# Minibinder variants against a Bacteroidota HIT family protein

Target, a HIT family protein from Bacteroidota: MASIFSRIIAGEIPCYRVAETERAIAFLDIRPLTEGHTLVVPKAEVDSIFDLDSQDYQAVFDLVRAVAEAQKAVVPCTRIGLTVLGFEVPHAHVHVVPLRSEADLNFANPKLQLDSLELEGIAKRLRAAILVESL

Starting binder: MKRLNVEVPVEPDDTDNSIRRRQMKKAAKALAKNGEASKMIFTWEKLPNGDLEATIVFKGRVYVFRREGNVYVLYLVR

Predicted starting complex, target first:
């Protein structure tokens, strides 16, 4: 059975798309730790990020960098934090999280309650920033 | 904007945009040589009229697919 991320990639489930490359996709986390919290996901359905082949591994982190640069331009934050967990979805993904402090990167924290208009607005600003920042 | 010689037909039954996304990604490969397609970054924007506009960043340049009648035409923006 395909993972929820593979279904998003196939277009079967909607998401707040930020960017896409040949091998990877970026979309907003709908249970975000902070504004702009984004997932970067390989299109290959591989459970552990460290089991990805070299091309997919590199593609994920190339897109992570593009997302992080866009986040710095769009979201009030001091730094961009990264984490890989993978307990809930057996499909490799990198959390790319705008941070104001170390405490912001704690999955025990309450998640932001953003509605669809707020999420779409954030995604739209990140998409525009990717075009500018990736030149 | 400079019109490029890359076109994608409009598919009238493409209600979830899956055909459009697939065709535009495939057609954009004309911008790339030998494995460089992996460096293209696509963003997708739904226009007020319901069309889906693809914007591509590749090698420091921006391209866009824009609808012209029954085709989407690729343009170099900058």
């Amino acid at each position: 059975m395909a993972s929820i991320f593979s279904r998003i990639i196939a277009g079967e489930i909607p998401c707040y798309r930020v960017a896409e490359t040949e091998r990877a996709i970026a979309f907003l986390d709908i249970r975000p730790l902070t504004e702009g919290h984004t997932l970067v996901v390989p299109k290959a359905e591989v459970d552990s990020i460290f089991d990805l082949d070299s091309q997919d591994y590199q593609a994920v982190f190339d897109l992570v960098r593009a997302v992080a640069e866009a986040q710095k331009a769009v979201v009030p934050c001091t730094r961009i934090g990264l984490t890989v967990l993978g307990f809930e979805v057996p499909h490799a993904h990198v959390h790319v999280v705008p941070l104001r402090s170390e405490a912001d990167l704690n999955f025990a924290n309450p998640k932001l309650q953003l509605d669809s208009l707020e999420l779409e607005g954030i995604a739209k600003r990140l998409r525009a920033a990717i075009l500018v920042e990736s030149l | 904007m400079k019109r490029l010689n890359v076109e994608v037909p409009v598919e009238p039954d493409d209600t979830d945009n899956s055909i459009r996304r697939r065709q535009m990604k495939k057609a954009a490969k004309a911008l790339a040589k030998n494995g460089e397609a992996s460096k293209m970054i696509f963003t997708w924007e739904k226009l007020p009229n319901g069309d889906l506009e693809a914007t591509i960043v590749f090698k420091g340049r921006v391209y866009v697919f824009r609808r012209e009648g029954n085709v989407y035409v690729l343009y170099l923006v900058r």

All structures and binding outcomes here came from computed predictions of the interface, not from measurement.

## 1. M40A, I41L and E45P

The binder's Met40 and Ile41 lay loosely against the target around Glu20 and Thr21, while its Glu45 formed salt bridges with target Lys124 and Arg127. The predicted effect of M40A, I41L and E45P on binding was strongly negative.

The variant could not be placed reliably on the target. Proline removed a negative charge and suits strands poorly, making it a plausible cause, though it was not tested alone.

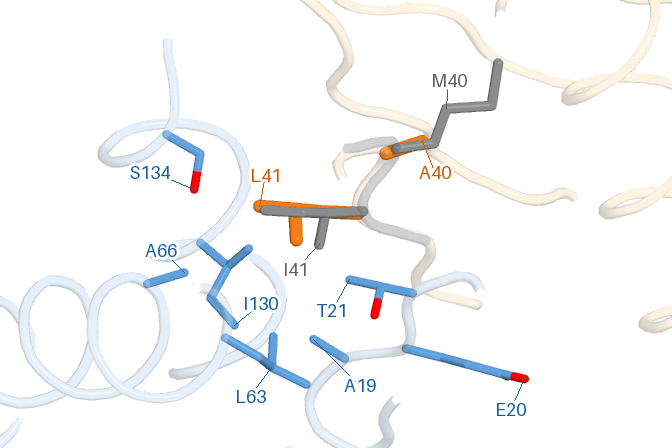
I41L and M40A overlaid on the starting pose near target Glu20, Thr21 and Ile130, with old side chains gray, new ones orange and target residues blue. Only one of the repeated predictions is pictured each time, with dashes for its possible hydrogen bonds; the text goes by what most predictions agree on, which may be fewer bonds.

## 2. E45D, V57L and V62A

Besides the salt-bridging Glu45, this variant changed the binder's Val57, which rested on target Leu131 and Ser134, and Val62, which rested on target Leu135. Where E45D, V57L and V62A were made, predicted affinity slipped.

Asp45 kept only the bridge to target Arg127, perhaps because it is shorter. Leu57 met target Ile130 and Leu131, Ala62 still touched Leu135, and binder Thr43 gained target Ala19. The lost bridge or the altered hydrophobic fit could have been responsible.

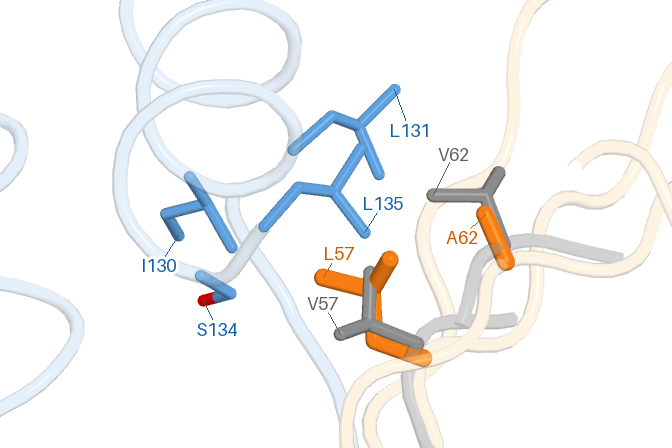
V57L and V62A beside target Ile130, Leu131, Ser134 and Leu135.

## 3. K25R, V62E and R78N

Binder Lys25 paired with target Glu20 but also sat near the like-charged target Lys43. Binder Val62 lay against target Leu135, which binder Arg78 only grazed. Once K25R, V62E and R78N were introduced, the modelled interaction weakened sharply.

No dependable pose emerged. Glu62 would have put a charge against a leucine, a likely penalty, although the other substitutions may have contributed.

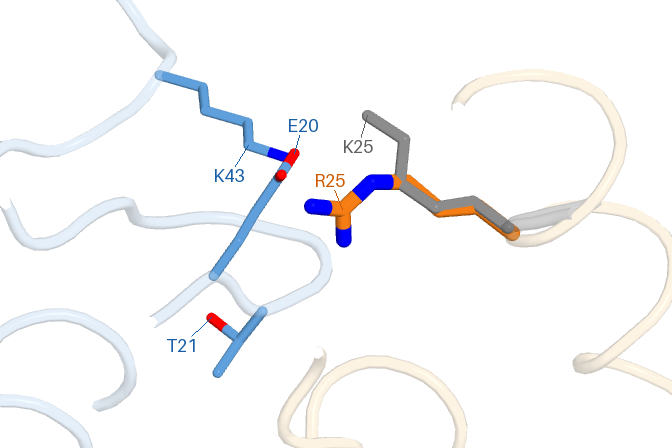
K25R overlaid on the starting pose near target Glu20, Thr21 and Lys43.

## 4. I41Q, F42M and R78I

Binder Phe42 leaned on target Glu20, and the two shared a backbone hydrogen bond. The binder's Ile41 and Arg78 made only marginal contact. Carrying I41Q, F42M and R78I, the predicted complex appeared far less stable than the running best.

Its binding geometry was uncertain. Methionine can make the same backbone bond, so any cost at position 42 probably came from losing the ring's packing or its support of the strand.

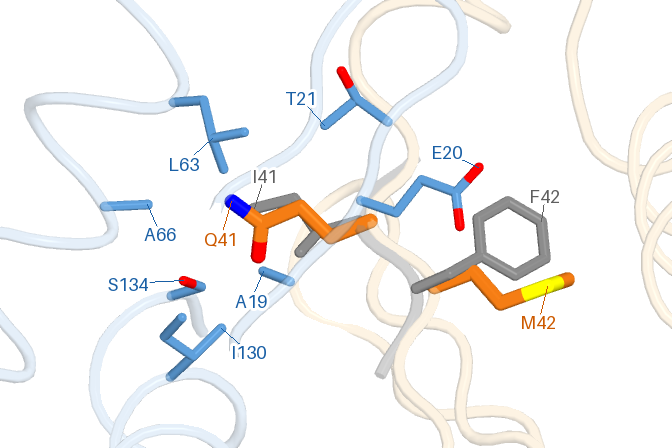
I41Q and F42M overlaid on the starting pose near target Ala19, Glu20, Thr21 and Ile130.

## 5. F42M, E45Q and R61T

This variant replaced the binder's Phe42, at target Glu20; Glu45, at target Lys124 and Arg127; and Arg61, which brushed target Leu135. With F42M, E45Q and R61T, predicted target engagement was greatly reduced.

The prediction settled on no clear arrangement. Glutamine has roughly glutamate's shape but cannot form salt bridges, which may have mattered, though F42M had also appeared in the previous unsuccessful variant.

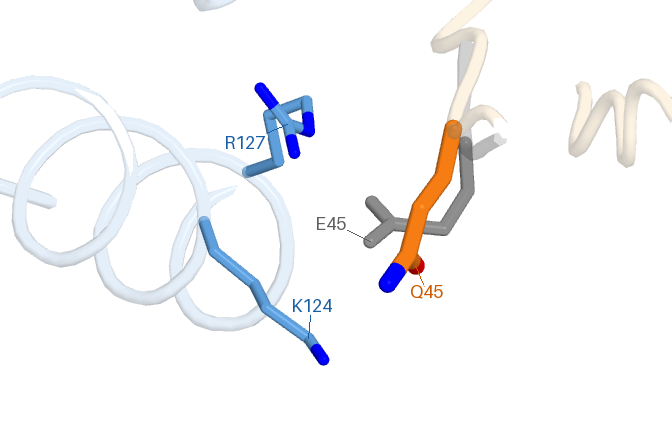
E45Q overlaid on the starting pose beside target Lys124 and Arg127.

## 6. K25E, F42K and E45M

The binder's Lys25 and Phe42 both contacted target Glu20, and its Glu45 faced the target's basic pair, Lys124 and Arg127. The computed effect of K25E, F42K and E45M on binding was heavily negative.

No trustworthy complex was obtained. Glu25 would be expected to repel target Glu20, and Met45 offered no charge to the basic pair, so this combination probably undid salt bridges at both sites.

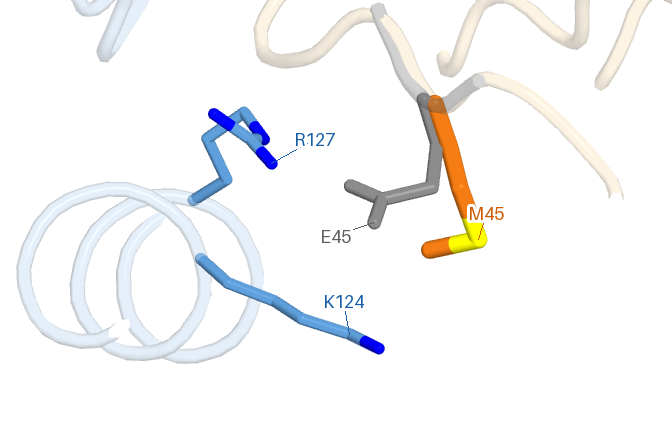
E45M overlaid on the starting pose beside target Lys124 and Arg127.

## 7. I41S and R61W

Binder Ile41 loosely faced a patch including target Ala19, Thr21, Ala66 and Ile130, and binder Arg61 skimmed target Leu135. Where I41S and R61W were made, predicted affinity fell steeply.

The binder's position became uncertain, which such faint original contacts did not explain. Serine's lower preference for strands or tryptophan's bulk may have disturbed the binder's sheet.

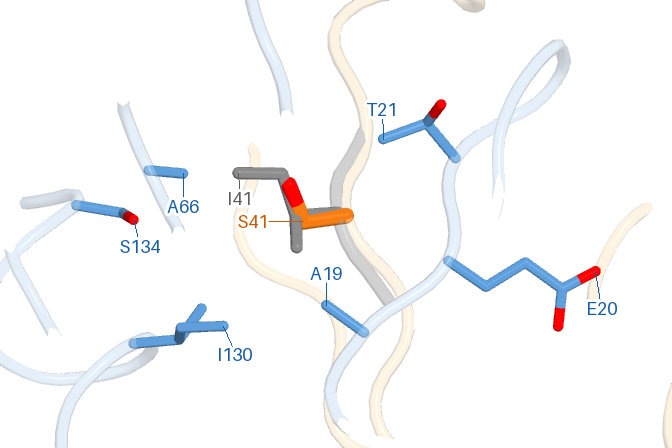
I41S overlaid on the starting pose near target Ala19, Thr21, Ala66 and Ile130.

## 8. K25R, E45W and V57I

Binder Lys25 and Glu45 supplied salt bridges to target Glu20 and to target Lys124 and Arg127, respectively, while binder Val57 touched target Leu131 and Ser134. Once K25R, E45W and V57I were introduced, the predicted interaction became much weaker.

There was no reliable pose to inspect. Two substitutions were conservative, so suspicion fell on the large, uncharged Trp45, although K25R had accompanied a large loss before.

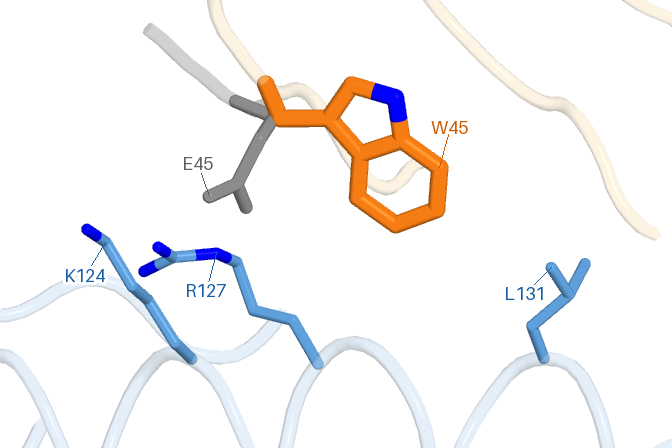
E45W beside target Lys124, Arg127 and Leu131.

## 9. R21K and R61F

Binder Arg21 sat near the like-charged target Arg17, and binder Arg61 was at the fringe of target Leu135. Carrying R21K and R61F, the modelled complex appeared much less stable than the running best.

The variant found no well-defined placement. Lysine preserved the charge and neither original residue had an obviously favorable contact, so the contacts left this result unexplained.

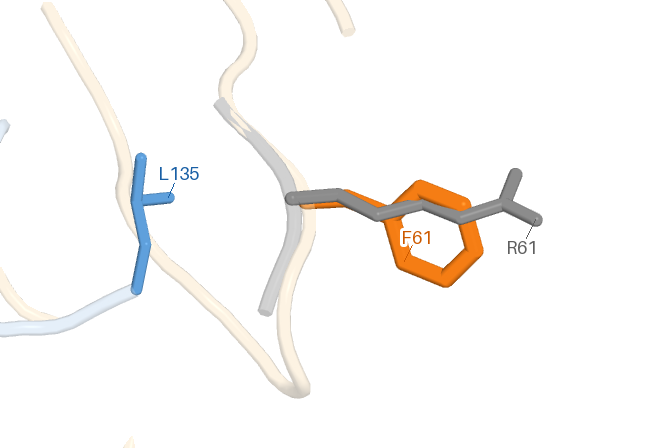
R61F overlaid on the starting pose beside target Leu135.

## 10. A37M and F42L

Binder Ala37, in a loop, just reached target Glu22, while binder Phe42 held target Glu20 through packing and a backbone hydrogen bond. With A37M and F42L, predicted engagement of the target dropped far below that of the running best.

The pose was again unresolved. Leucine kept position 42 hydrophobic, hinting that phenylalanine's shape mattered, but the larger Met37 could also have been at fault.

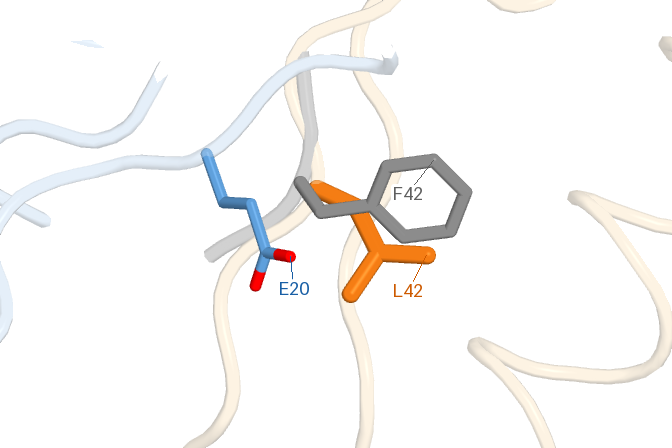
F42L overlaid on the starting pose beside target Glu20.

## 11. I41T and T55N

Binder Ile41 only skirted the patch around target Thr21, and Thr55, on the binder's next strand, lay against target Leu131. The predicted effect of I41T and T55N on binding was strongly positive, and this variant became the running best.

Thr41 packed against target Thr21, and Asn55 stayed on target Leu131. The binder's helix also changed partners: Asn17 hydrogen-bonded to the backbone of target Ala10 and touched Gly11, Arg20 replaced Arg21 near target Arg17, and Lys25 left target Glu20. The gain may therefore have come from a reseating of the binder, which could not be assigned to either substitution alone.

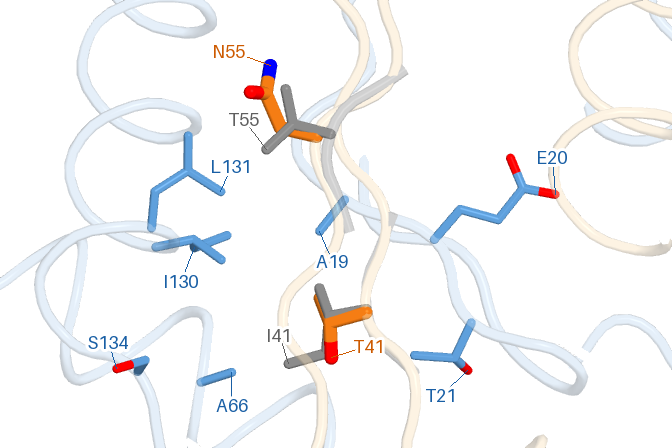
I41T and T55N near target Thr21, Ile130 and Leu131.

## 12. N17H, R22K and T41I

Binder Asn17 contacted the target's Ala10 backbone and Gly11, binder Arg22 had no consistent partner, and binder Thr41 rested on target Thr21. Where N17H, R22K and T41I were made, predicted affinity climbed. All three were carried forward alongside T55N.

His17 kept the hydrogen bond and added packing against target Ala10, plausibly through its flat ring. Lys22 remained unpaired, the restored Ile41 held target Thr21, and binder Val62 picked up target Leu135. Threonine at 41 was evidently dispensable here, which pointed tentatively to Asn55 as the source of the earlier gain.

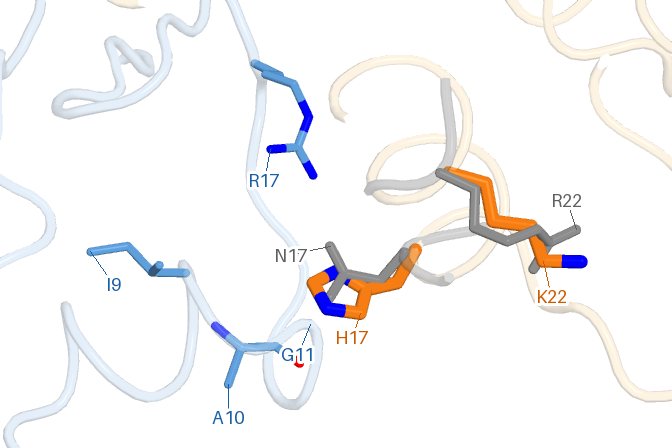
N17H and R22K with target Ile9, Ala10, Gly11 and Arg17.

## 13. R20K and M40R

Binder Arg20 lay against target Arg17 despite their like charges, and binder Met40 lightly touched target Glu20, Thr21 and Glu22. Once R20K and M40R were introduced, the computed interaction weakened greatly.

Lys20 remained near target Arg17 but no longer packed on it. Arg40 formed a salt bridge with target Glu22, while binder Ser38 lost its backbone hydrogen bond to that residue. The new bridge apparently failed to repay these losses.

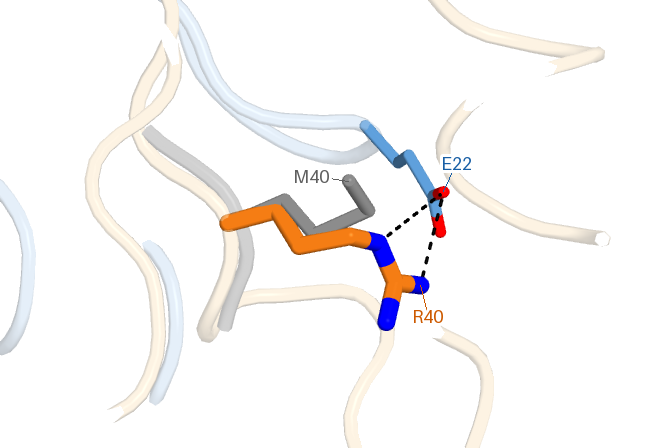
M40R beside target Glu22.

## 14. R20W and I41V

The binder's Arg20 and Ile41 packed against target Arg17 and Thr21, respectively. Carrying R20W and I41V, the predicted complex appeared far less stable than the running best.

Trp20 and Val41 kept those partners, and the like-charge pairing disappeared, so the contacts did not account for the drop. Tryptophan's bulk or valine's shorter reach may have worsened the fit.

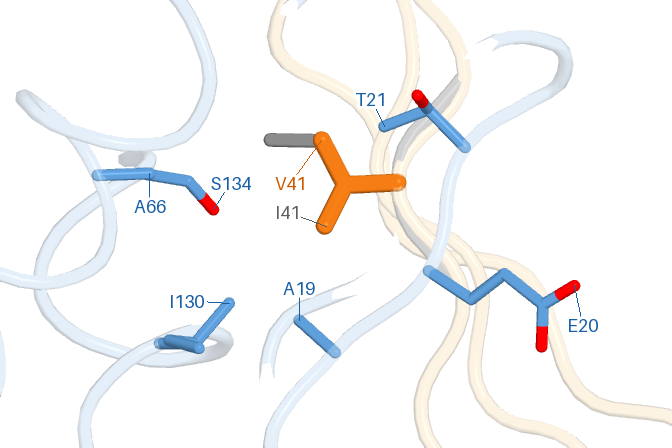
I41V near target Ala19, Thr21, Ala66 and Ile130.

## 15. R20K and R61Y

Binder Arg20 rested on target Arg17, while binder Arg61 scarcely reached target Leu135. With R20K and R61Y, modelled target engagement was reduced.

Tyr61 remained marginal, and Lys20 again kept the repulsion without the packing. Arginines can stack their flat guanidinium groups, which lysine cannot imitate, and that may explain the loss. The drop was smaller than in variant 13, suggesting that M40R had been costlier than R61Y.

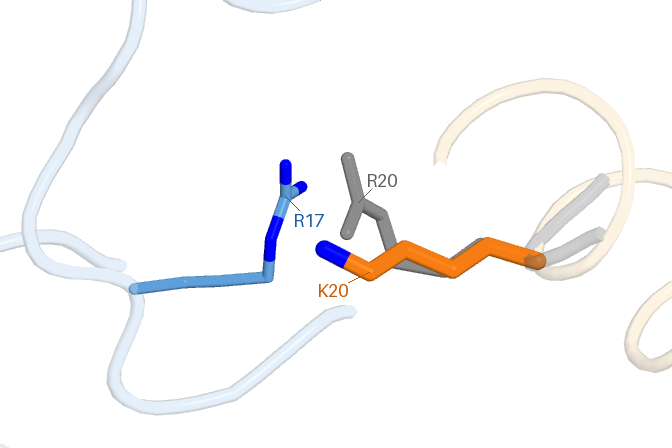
R20K beside target Arg17.

## 16. R20Q and I41A

This variant replaced binder Arg20, against target Arg17, and binder Ile41, against target Thr21. The predicted effect of R20Q and I41A on binding was severely negative.

The binder could no longer be positioned with confidence. Alanine removed most of the side chain that met target Thr21, and glutamine lacks arginine's reach. As in variant 14, the two contributions could not be separated.

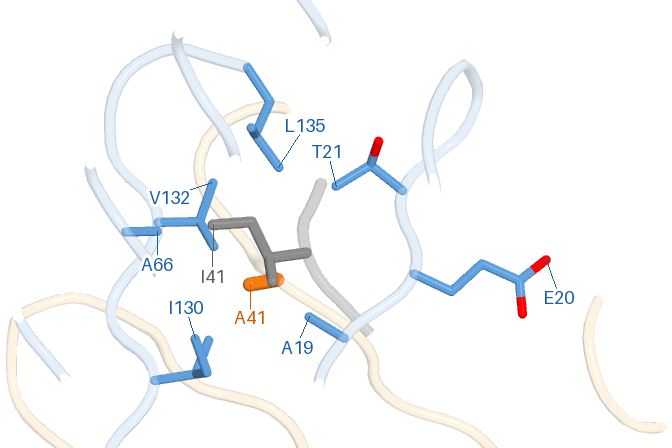
I41A overlaid on the running best's pose near target Ala19, Thr21, Ala66 and Ile130.

## 17. M40V and F42E

Binder Met40 made glancing contact with target Glu20, Thr21 and Glu22, and binder Phe42 shared a backbone hydrogen bond with target Glu20. Where M40V and F42E were made, predicted affinity fell sharply.

Val40 stayed peripheral and Glu42 kept the backbone bond. However, the binder lost Arg20's packing on target Arg17, Ser38's bond to target Glu22 and Val62's contact with target Leu135, and its Glu45 came near the like-charged target Glu120. Losing the ring and adding an acid beside target Glu20 may have shifted the whole binder.

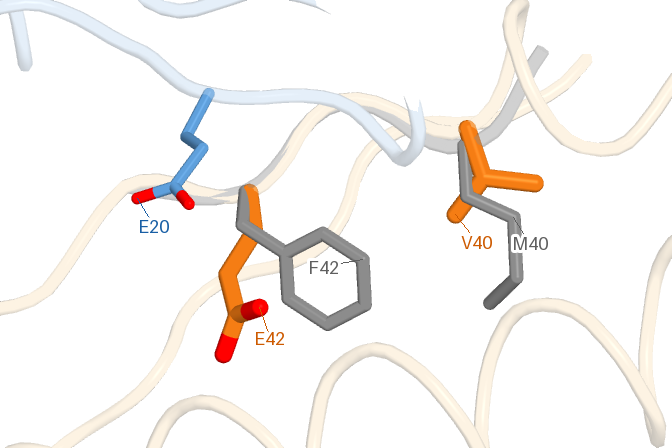
F42E and M40V beside target Glu20.

## The best design

Variant 12 was the best overall. It differed from the start by N17H, R22K and T55N, and had a confidently modelled interface and far better predicted binding.

Final binder: MKRLNVEVPVEPDDTDHSIRRKQMKKAAKALAKNGEASKMIFTWEKLPNGDLEANIVFKGRVYVFRREGNVYVLYLVR

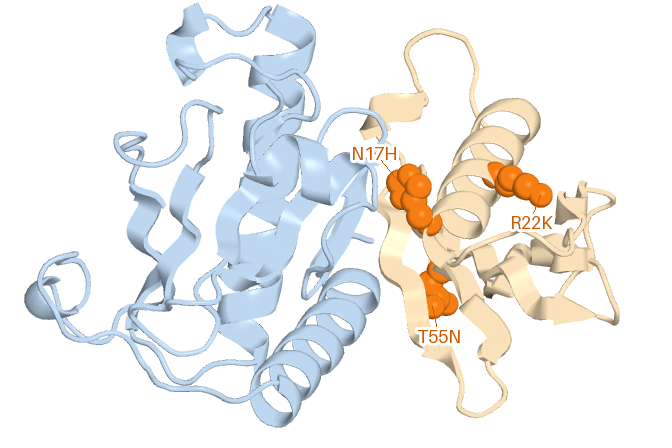
The whole final complex, with the target pale blue, the binder pale orange and side chains that differ from the start as orange spheres.

## What the predictions favored against this target

The predictions favored a binder strand paired through its backbone with target Glu20, with Phe42 making that bond and Trp44 packing on target Arg17 and Glu20. Position 41 suited isoleucine or threonine, both branched near the backbone, against target Thr21. Glu45 supplied the preferred negative charge for target Arg127.

Along the target helix, the favored side chains were of modest size: binder Thr43 at Arg127 and Ile130, Asn55 at Leu131, and Val57 and Val62 toward Leu135. On the binder's helix, His17 offered a hydrogen bond and packing at target Ala10, Arg20 and Met24 packed on target Arg17 and Thr21 respectively, and Arg21 paired with target Glu20. In the binder's loop, Ser38 bonded to target Glu22 and Lys39 paired with target Asp62.

The predictions argued against replacing the binder's Arg20, Met40, Phe42 or Arg61, neutralizing its Glu45, or placing a charge against target Leu135. Because every variant combined substitutions, these remained patterns rather than isolated effects. A new salt bridge or a relieved repulsion did not by itself ensure better predicted binding.